# Substitutions in a minibinder against a mycobacterial haemophore

The site on this target, a haemophore haem-binding domain-containing protein from Mycobacteriaceae, poses a problem of mixed chemistry. Its helices present glycines, which leave backbone exposed, among hydrophobic side chains, polar groups and arginines. A binder has to cover the nonpolar surface without burying polar atoms that lack partners.

Target: MLFGGSAMAFAQPTPAPPPPAPAAPPPGCTAADLAQASGVVGTATGQYLFTHPDVNNFFTSLRGLPNEELRGRVQTYMDANPQVQAELNAIRQPVTDLRNRCDAPAPLDR

Starting design, a 79-residue helical minibinder: RKKKHGGGSMQDIINDALEDQFEAHLHSLLAEARSRGMSLERIRSMLEAFAIEMSLMLEVDKDDLLEIVDEVMEEAERQ

Here is the predicted structure of the unmutated complex.
Amino acid sequence: MLFGGSAMAFAQPTPAPPPPAPAAPPPGCTAADLAQASGVVGTATGQYLFTHPDVNNFFTSLRGLPNEELRGRVQTYMDANPQVQAELNAIRQPVTDLRNRCDAPAPLDR
Amino acid sequence: RKKKHGGGSMQDIINDALEDQFEAHLHSLLAEARSRGMSLERIRSMLEAFAIEMSLMLEVDKDDLLEIVDEVMEEAERQ
Repeated sequence: MLFGGSAMAFAQPTPAPPPPAPAAPPPGCTAADLAQASGVVGTATGQYLFTHPDVNNFFTSLRGLPNEELRGRVQTYMDANPQVQAELNAIRQPVTDLRNRCDAPAPLDR
Repeated sequence: RKKKHGGGSMQDIINDALEDQFEAHLHSLLAEARSRGMSLERIRSMLEAFAIEMSLMLEVDKDDLLEIVDEVMEEAERQ
């Protein structure tokens, strides 16, 4: 450990660091994870609507409906169209998974 | 009861970020649809459907997203 003139004054770790920074971000629940999931879902949703005009027209027809009635009307449609339900559920899965993992702690609203 | 918004400030930050990303998606979808030769009428219908589906998935107000669609389409129709 001897110095040949250039101080090898180590970047020496302090043996007692200050109190840790605020809690580390939870895994898989960061703002970047939300942005990535929303981006993937948005791209897939657009592609799906390009190729499914009847699904497109169904959603467009909801424009005048009160927001509280949207889910009921959509569920009625999906019950009559189980293939569409399966495909849209698969498309939204990255956001659904994120919400299920992070919703209870909700530290990741960033 | 309307506590679902939870007081607003954290939800407002999420909503602002989601709206910015949504608008970027609209511009990307518009450009792709034009490259495929879709009419503006068909593009408007698709962007409206996209806004409504995304609003349900993201649990945001569809009318906020539809306002953005209307603005994007008005600008595109002037081109």

All structures and binding changes here are a computational model's predictions, not observations. Each round modifies the reference, the best design so far, and is compared with it.

## Round 1: L66F

Binder Leu66, in helix 3, packs against target Arg63. The L66F change seems to hurt predicted binding. Phe66 still meets Arg63, and binder Lys62 adds packing on target Asn67, so the contacts do not explain the decline.

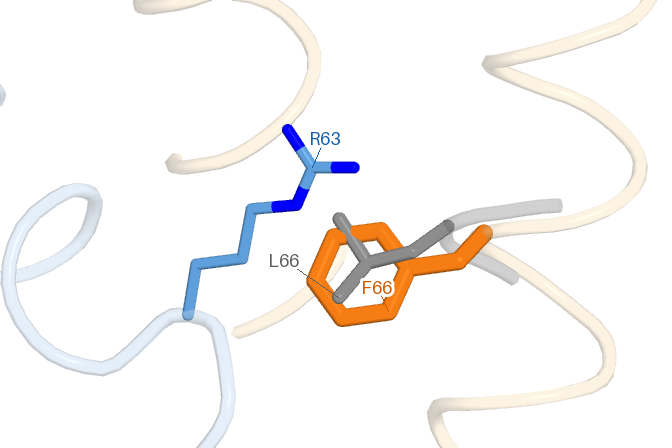
L66F beside target Arg63, with the old side chain gray, the new one orange and target residues blue. The close-ups each come from a single predicted structure, whose polar contacts are dashed; a bond that most other predictions lack is treated as absent in the text.

## Round 2: L29F, M38S, E48G

Binder Leu29 rests on target Gly46, Met38 lies against target Phe50, and Glu48 packs on target Thr60 and Arg63, forming a salt bridge with the latter. The three substitutions leave a weaker predicted binder. Phe29 reaches target Thr43 as well as Gly46, but Ser38 only grazes Phe50 and Gly48 makes no lasting contact. Lost packing, the missing bridge and a helix-destabilizing glycine could each contribute.

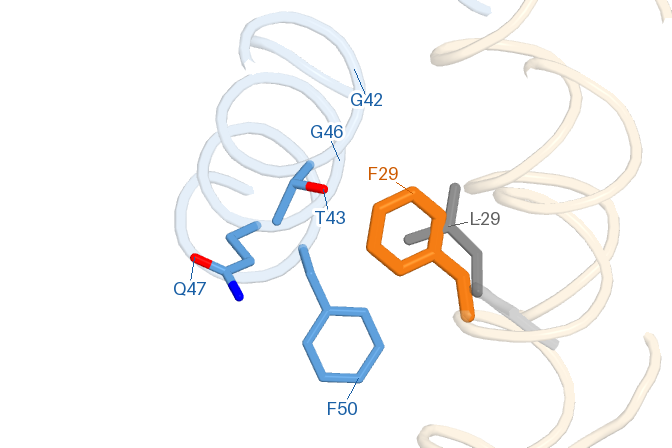
L29F with target Gly42, Thr43, Gly46, Gln47 and Phe50.

## Round 3: I14V

Binder Ile14, in helix 1, has no stable contact with the target. Per the model, I14V probably leaves recognition intact. Val14 packs on target Leu34 while binder Glu59 loses its packing on target Arg99, perhaps an even trade.

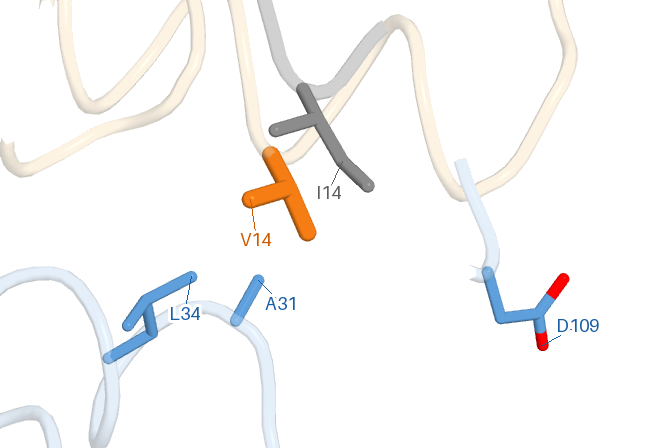
I14V near target Ala31, Leu34 and Asp109.

## Round 4: D70F

Binder Asp70, in helix 3, forms a salt bridge with target Arg63. Honestly, the D70F mutant looks like a wash in the prediction. Phe70 makes no lasting contact, but binder Arg44 no longer sits near Arg63, and relief of that repulsion may offset the lost bridge.

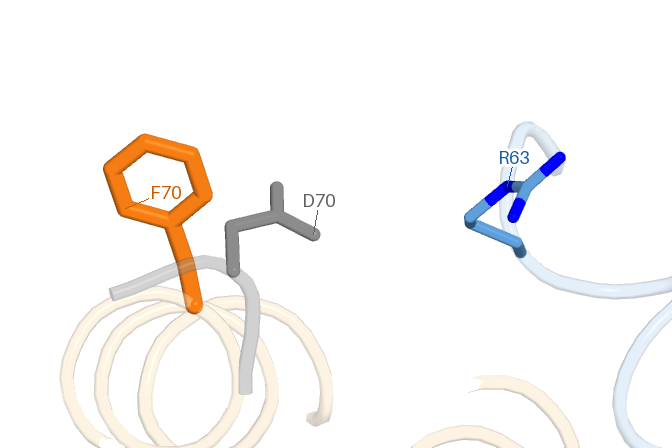
D70F beside target Arg63.

## Round 5: M38Y

Binder Met38 packs on target Phe50 from the loop after helix 1. With M38Y, the modelled grip stays about as it was. Tyr38 covers the same ring, suggesting that either large side chain serves.

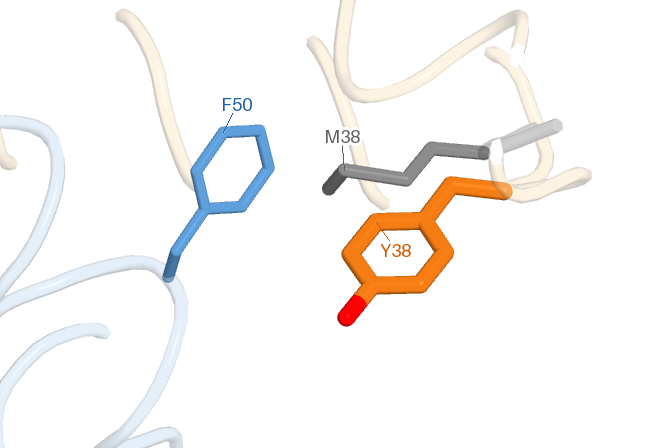
M38Y beside target Phe50.

## Round 6: S45V, F50Y, E53K

These substitutions all fall in helix 2. Binder Ser45 hydrogen-bonds to target Asn56 and Thr60, and binder Phe50 covers target Gly42, Thr45, Gly46 and Leu49. Glu53 packs on target Thr45 and Phe59 and pairs with Arg92.

The combined change seems to hurt predicted binding severely. The model finds no reliable placement for the binder, so new contacts cannot be assigned. Removing a hydroxyl, enlarging a packed ring and putting a positive charge near Arg92 are all plausible causes.

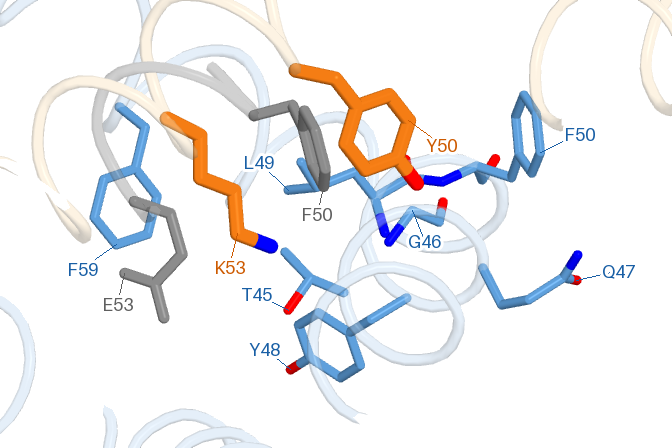
E53K and F50Y, laid onto the earlier design's pose, with target Thr45, Gly46, Leu49, Phe50 and Phe59.

## Round 7: L18A, L29E, A49F

Binder Leu18 brushes target Ser38, Leu29 rests on Gly46, and Ala49 sits against Asn56 and Phe59. The substitutions leave a far weaker predicted binder, and the pose shifts. Ala18 makes no lasting contact, Glu29 skims target Gly39 and Gly42, and Phe49 meets target Thr45, Leu49, Phe59 and Leu88. The new ring may displace helix 2, although a carboxylate facing the target's glycines could also be costly.

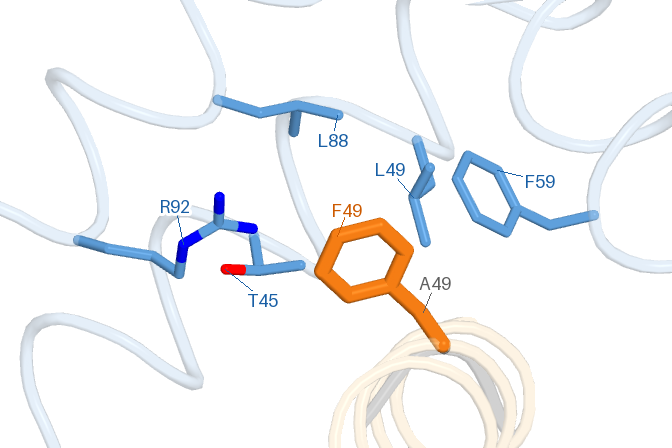
A49F, with the old binder laid onto the new pose, among target Thr45, Leu49, Phe59, Leu88 and Arg92.

## Round 8: R36E, A49P, E53P

Binder Arg36 lies on target Phe50, Ala49 meets Asn56 and Phe59, and Glu53 contacts Thr45, Phe59 and Arg92. Per the model, this set probably impairs recognition greatly. The pose moves, with Glu36 out of contact, Pro49 on target Thr60 and Pro53 on Leu49 and Phe59. Proline cannot donate a backbone hydrogen bond, so distortion of helix 2 is a likely cause, though no substitution is isolated.

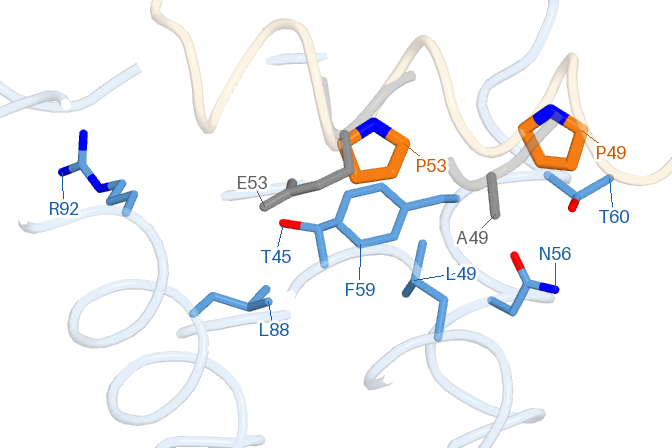
E53P and A49P with target Thr45, Leu49, Asn56, Phe59, Thr60, Leu88 and Arg92.

## Round 9: I14T

Binder Ile14 holds no regular target contact. In the model, the I14T mutant looks like a wash. Thr14 just reaches target Leu34, and binder Asp63 gains a hydrogen bond to target Asn67. Together with the valine result, this suggests a tolerant, peripheral position.

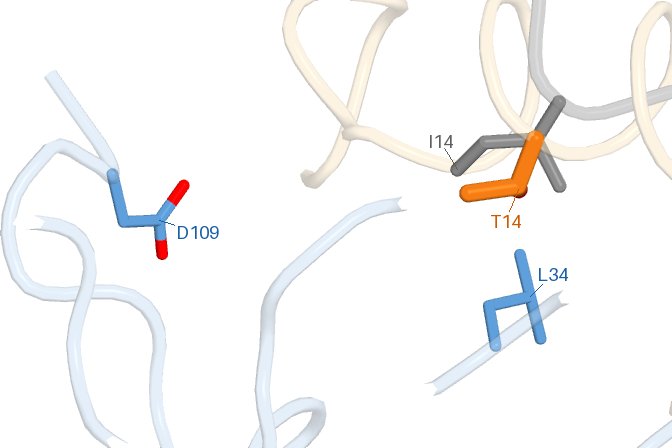
I14T near target Leu34 and Asp109.

## Round 10: E53Q

Binder Glu53 packs on target Thr45 and Phe59 and bridges to Arg92. E53Q leaves the predicted grip essentially unchanged. Gln53 keeps the packing without the bridge, and binder Ser45 loses its hydrogen bond to target Asn56. The charge at position 53 appears dispensable.

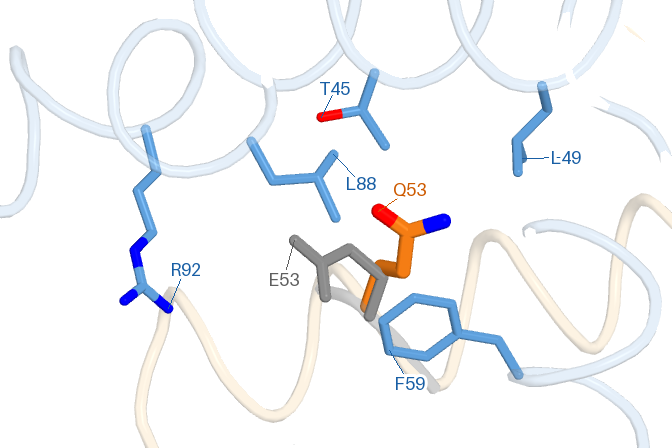
E53Q among target Thr45, Leu49, Phe59, Leu88 and Arg92.

## Round 11: D70E

Binder Asp70 pairs with target Arg63. The D70E change seems to do nothing to predicted binding. Despite keeping the charge, Glu70 makes no lasting contact, and binder Arg44 again leaves the vicinity of Arg63. As in round 4, the bridge looks expendable. The starting design remains the reference.

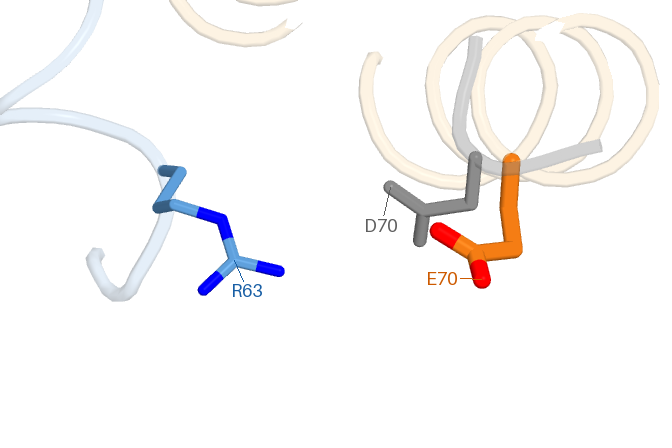
D70E beside target Arg63.

## Round 12: F50S

Binder Phe50 presses on target Gly42, Thr45, Gly46 and Leu49. F50S leaves a stronger predicted binder and becomes the reference. Ser50 only brushes Thr45 and Leu49, yet binder Ala17, Leu18 and Leu58 gain packing on target Ala31, Ala35 and Ser38, respectively. Some other packing is lost, including binder Ala49 on target Phe59. The ring may have been a spacer that kept the helices from settling together.

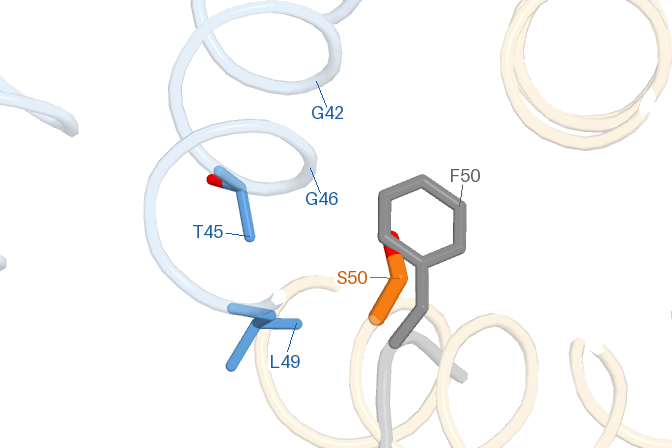
F50S facing target Gly42, Thr45, Gly46 and Leu49.

## Round 13: H25N, L29I, A33G

In helix 1, binder His25 packs on target Gly42 and hydrogen-bonds to its backbone, Leu29 rests on Gly46, and Ala33 now has no stable contact. Per the model, the trio probably enhances recognition, and all three are carried forward.

Asn25 bonds to the backbone of target Gly39 and packs on Gly39 and Gly42. Ile29 stays on Gly46, Gly33 remains out of contact, and binder Met54 gains packing on target Val41. A compact amide plausibly suits exposed backbone, but the credit belongs to the set.

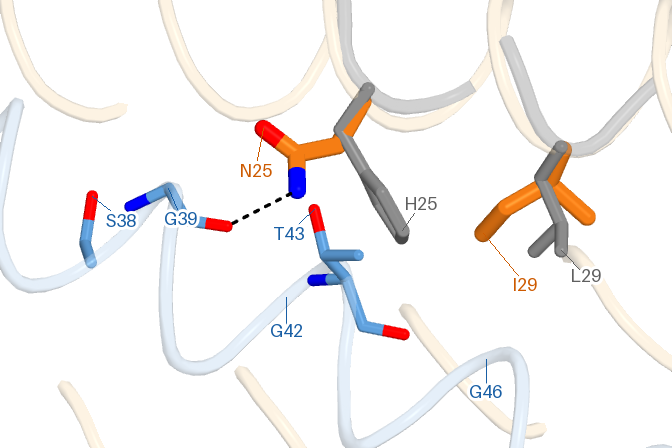
H25N and L29I along target Ser38, Gly39, Gly42, Thr43 and Gly46.

## Round 14: S45D

Binder Ser45 hydrogen-bonds to target Asn56. The S45D mutant looks like a long step backward in the prediction. Asp45 loses that bond and reaches target Thr60 through a backbone hydrogen bond, while binder Ala49 loses its packing on target Leu49. A carboxylate is costly to desolvate and cannot donate hydrogen bonds, so this spot probably favors a small neutral donor. The valine in round 6 also lacked one.

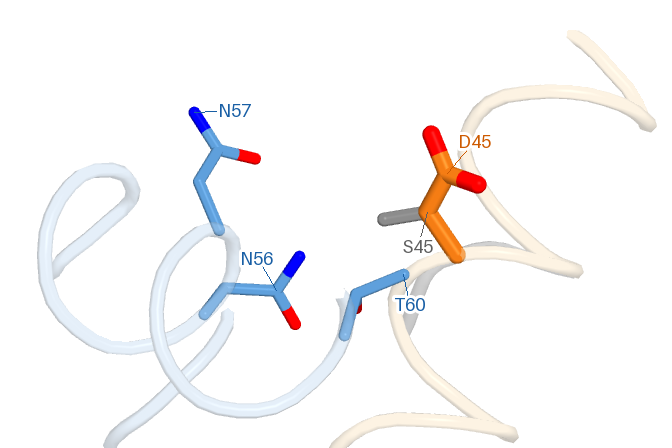
S45D near target Asn56, Asn57 and Thr60.

## Round 15: A17Q

Binder Ala17 lightly touches target Ala31 and Ala35. A17Q loosens the modelled grip. Gln17 packs on Ala31 and hydrogen-bonds to the backbone of target Ala32, so the contacts alone do not account for the loss. Ordering a long polar side chain may cost more than it returns.

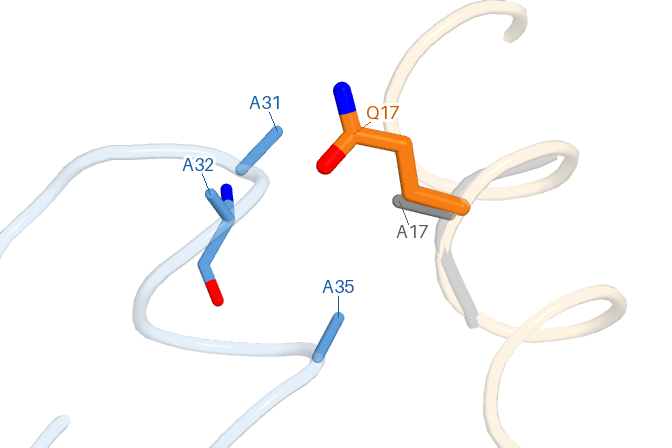
A17Q beside target Ala31, Ala32 and Ala35.

## Round 16: E53I

In the current reference, binder Glu53 packs only on target Phe59. The E53I change seems to help predicted binding and is kept. Ile53 meets target Thr45, Leu49 and Phe59, while binder Ile29 and Glu32 gain packing on target Phe50 and binder Arg42 loses its hold there. Hydrocarbon probably suits this largely nonpolar patch better than a polar group, which fits glutamine's earlier lack of benefit.

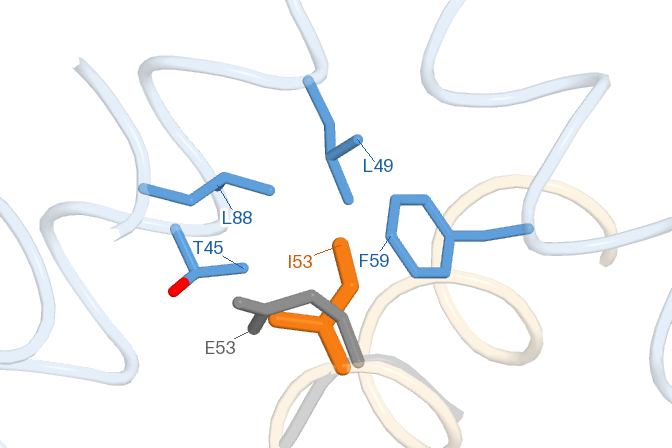
E53I among target Thr45, Leu49, Phe59 and Leu88.

## Round 17: I53V

Binder Ile53 packs on target Thr45, Leu49 and Phe59. I53V leaves a predicted binder of about equal strength, and the reference keeps isoleucine. Val53 retains Thr45 and Phe59 but misses Leu49, suggesting that nonpolar character matters more than exact reach.

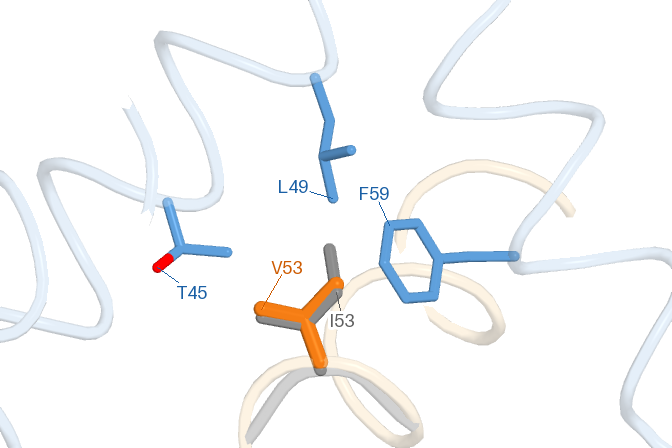
I53V with target Thr45, Leu49 and Phe59.

## The final design

The best design comes from round 16 and carries H25N, L29I, A33G, F50S and E53I. It is predicted to bind far better than the start, with a confidently modelled interface.

Final sequence: RKKKHGGGSMQDIINDALEDQFEANLHSILAEGRSRGMSLERIRSMLEASAIIMSLMLEVDKDDLLEIVDEVMEEAERQ

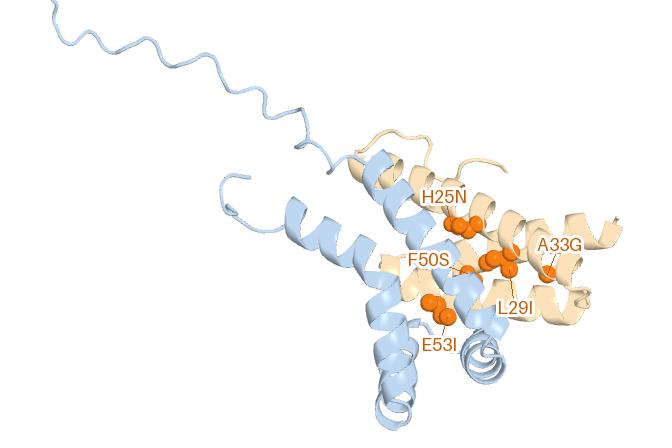
The final complex, with the target pale blue, the binder pale orange and side chains that differ from the start as orange spheres.

## What this target wants from a binder

The predictions favor a close fit centred on helix 2. They prefer a small residue at binder position 50, facing the target's glycine-rich helix, and isoleucine or valine at 53, against target Thr45 and Phe59. Position 45 favors serine, which bonds to target Asn56 and Thr60. In helix 1, Asn25 and Ile29, favored as a set with Gly33, follow target Gly39, Gly42 and Gly46, and methionine or tyrosine at loop position 38 covers target Phe50.

Binder Ile52, Met54, Leu56, Met57 and Leu58 supply further hydrophobic packing, while Glu48 and Glu59 pair with target Arg63 and Arg99, although none of these is tested alone. Positions 14 and 70 tolerate the changes tried.

The predictions disfavor aspartate at 45, glutamine at 17 and phenylalanine at 50 or 66. Prolines in helix 2 and bulk at 49 are also suspect, though seen only in combinations. Here, an added contact or salt bridge appears to matter less than how well the helices fit together.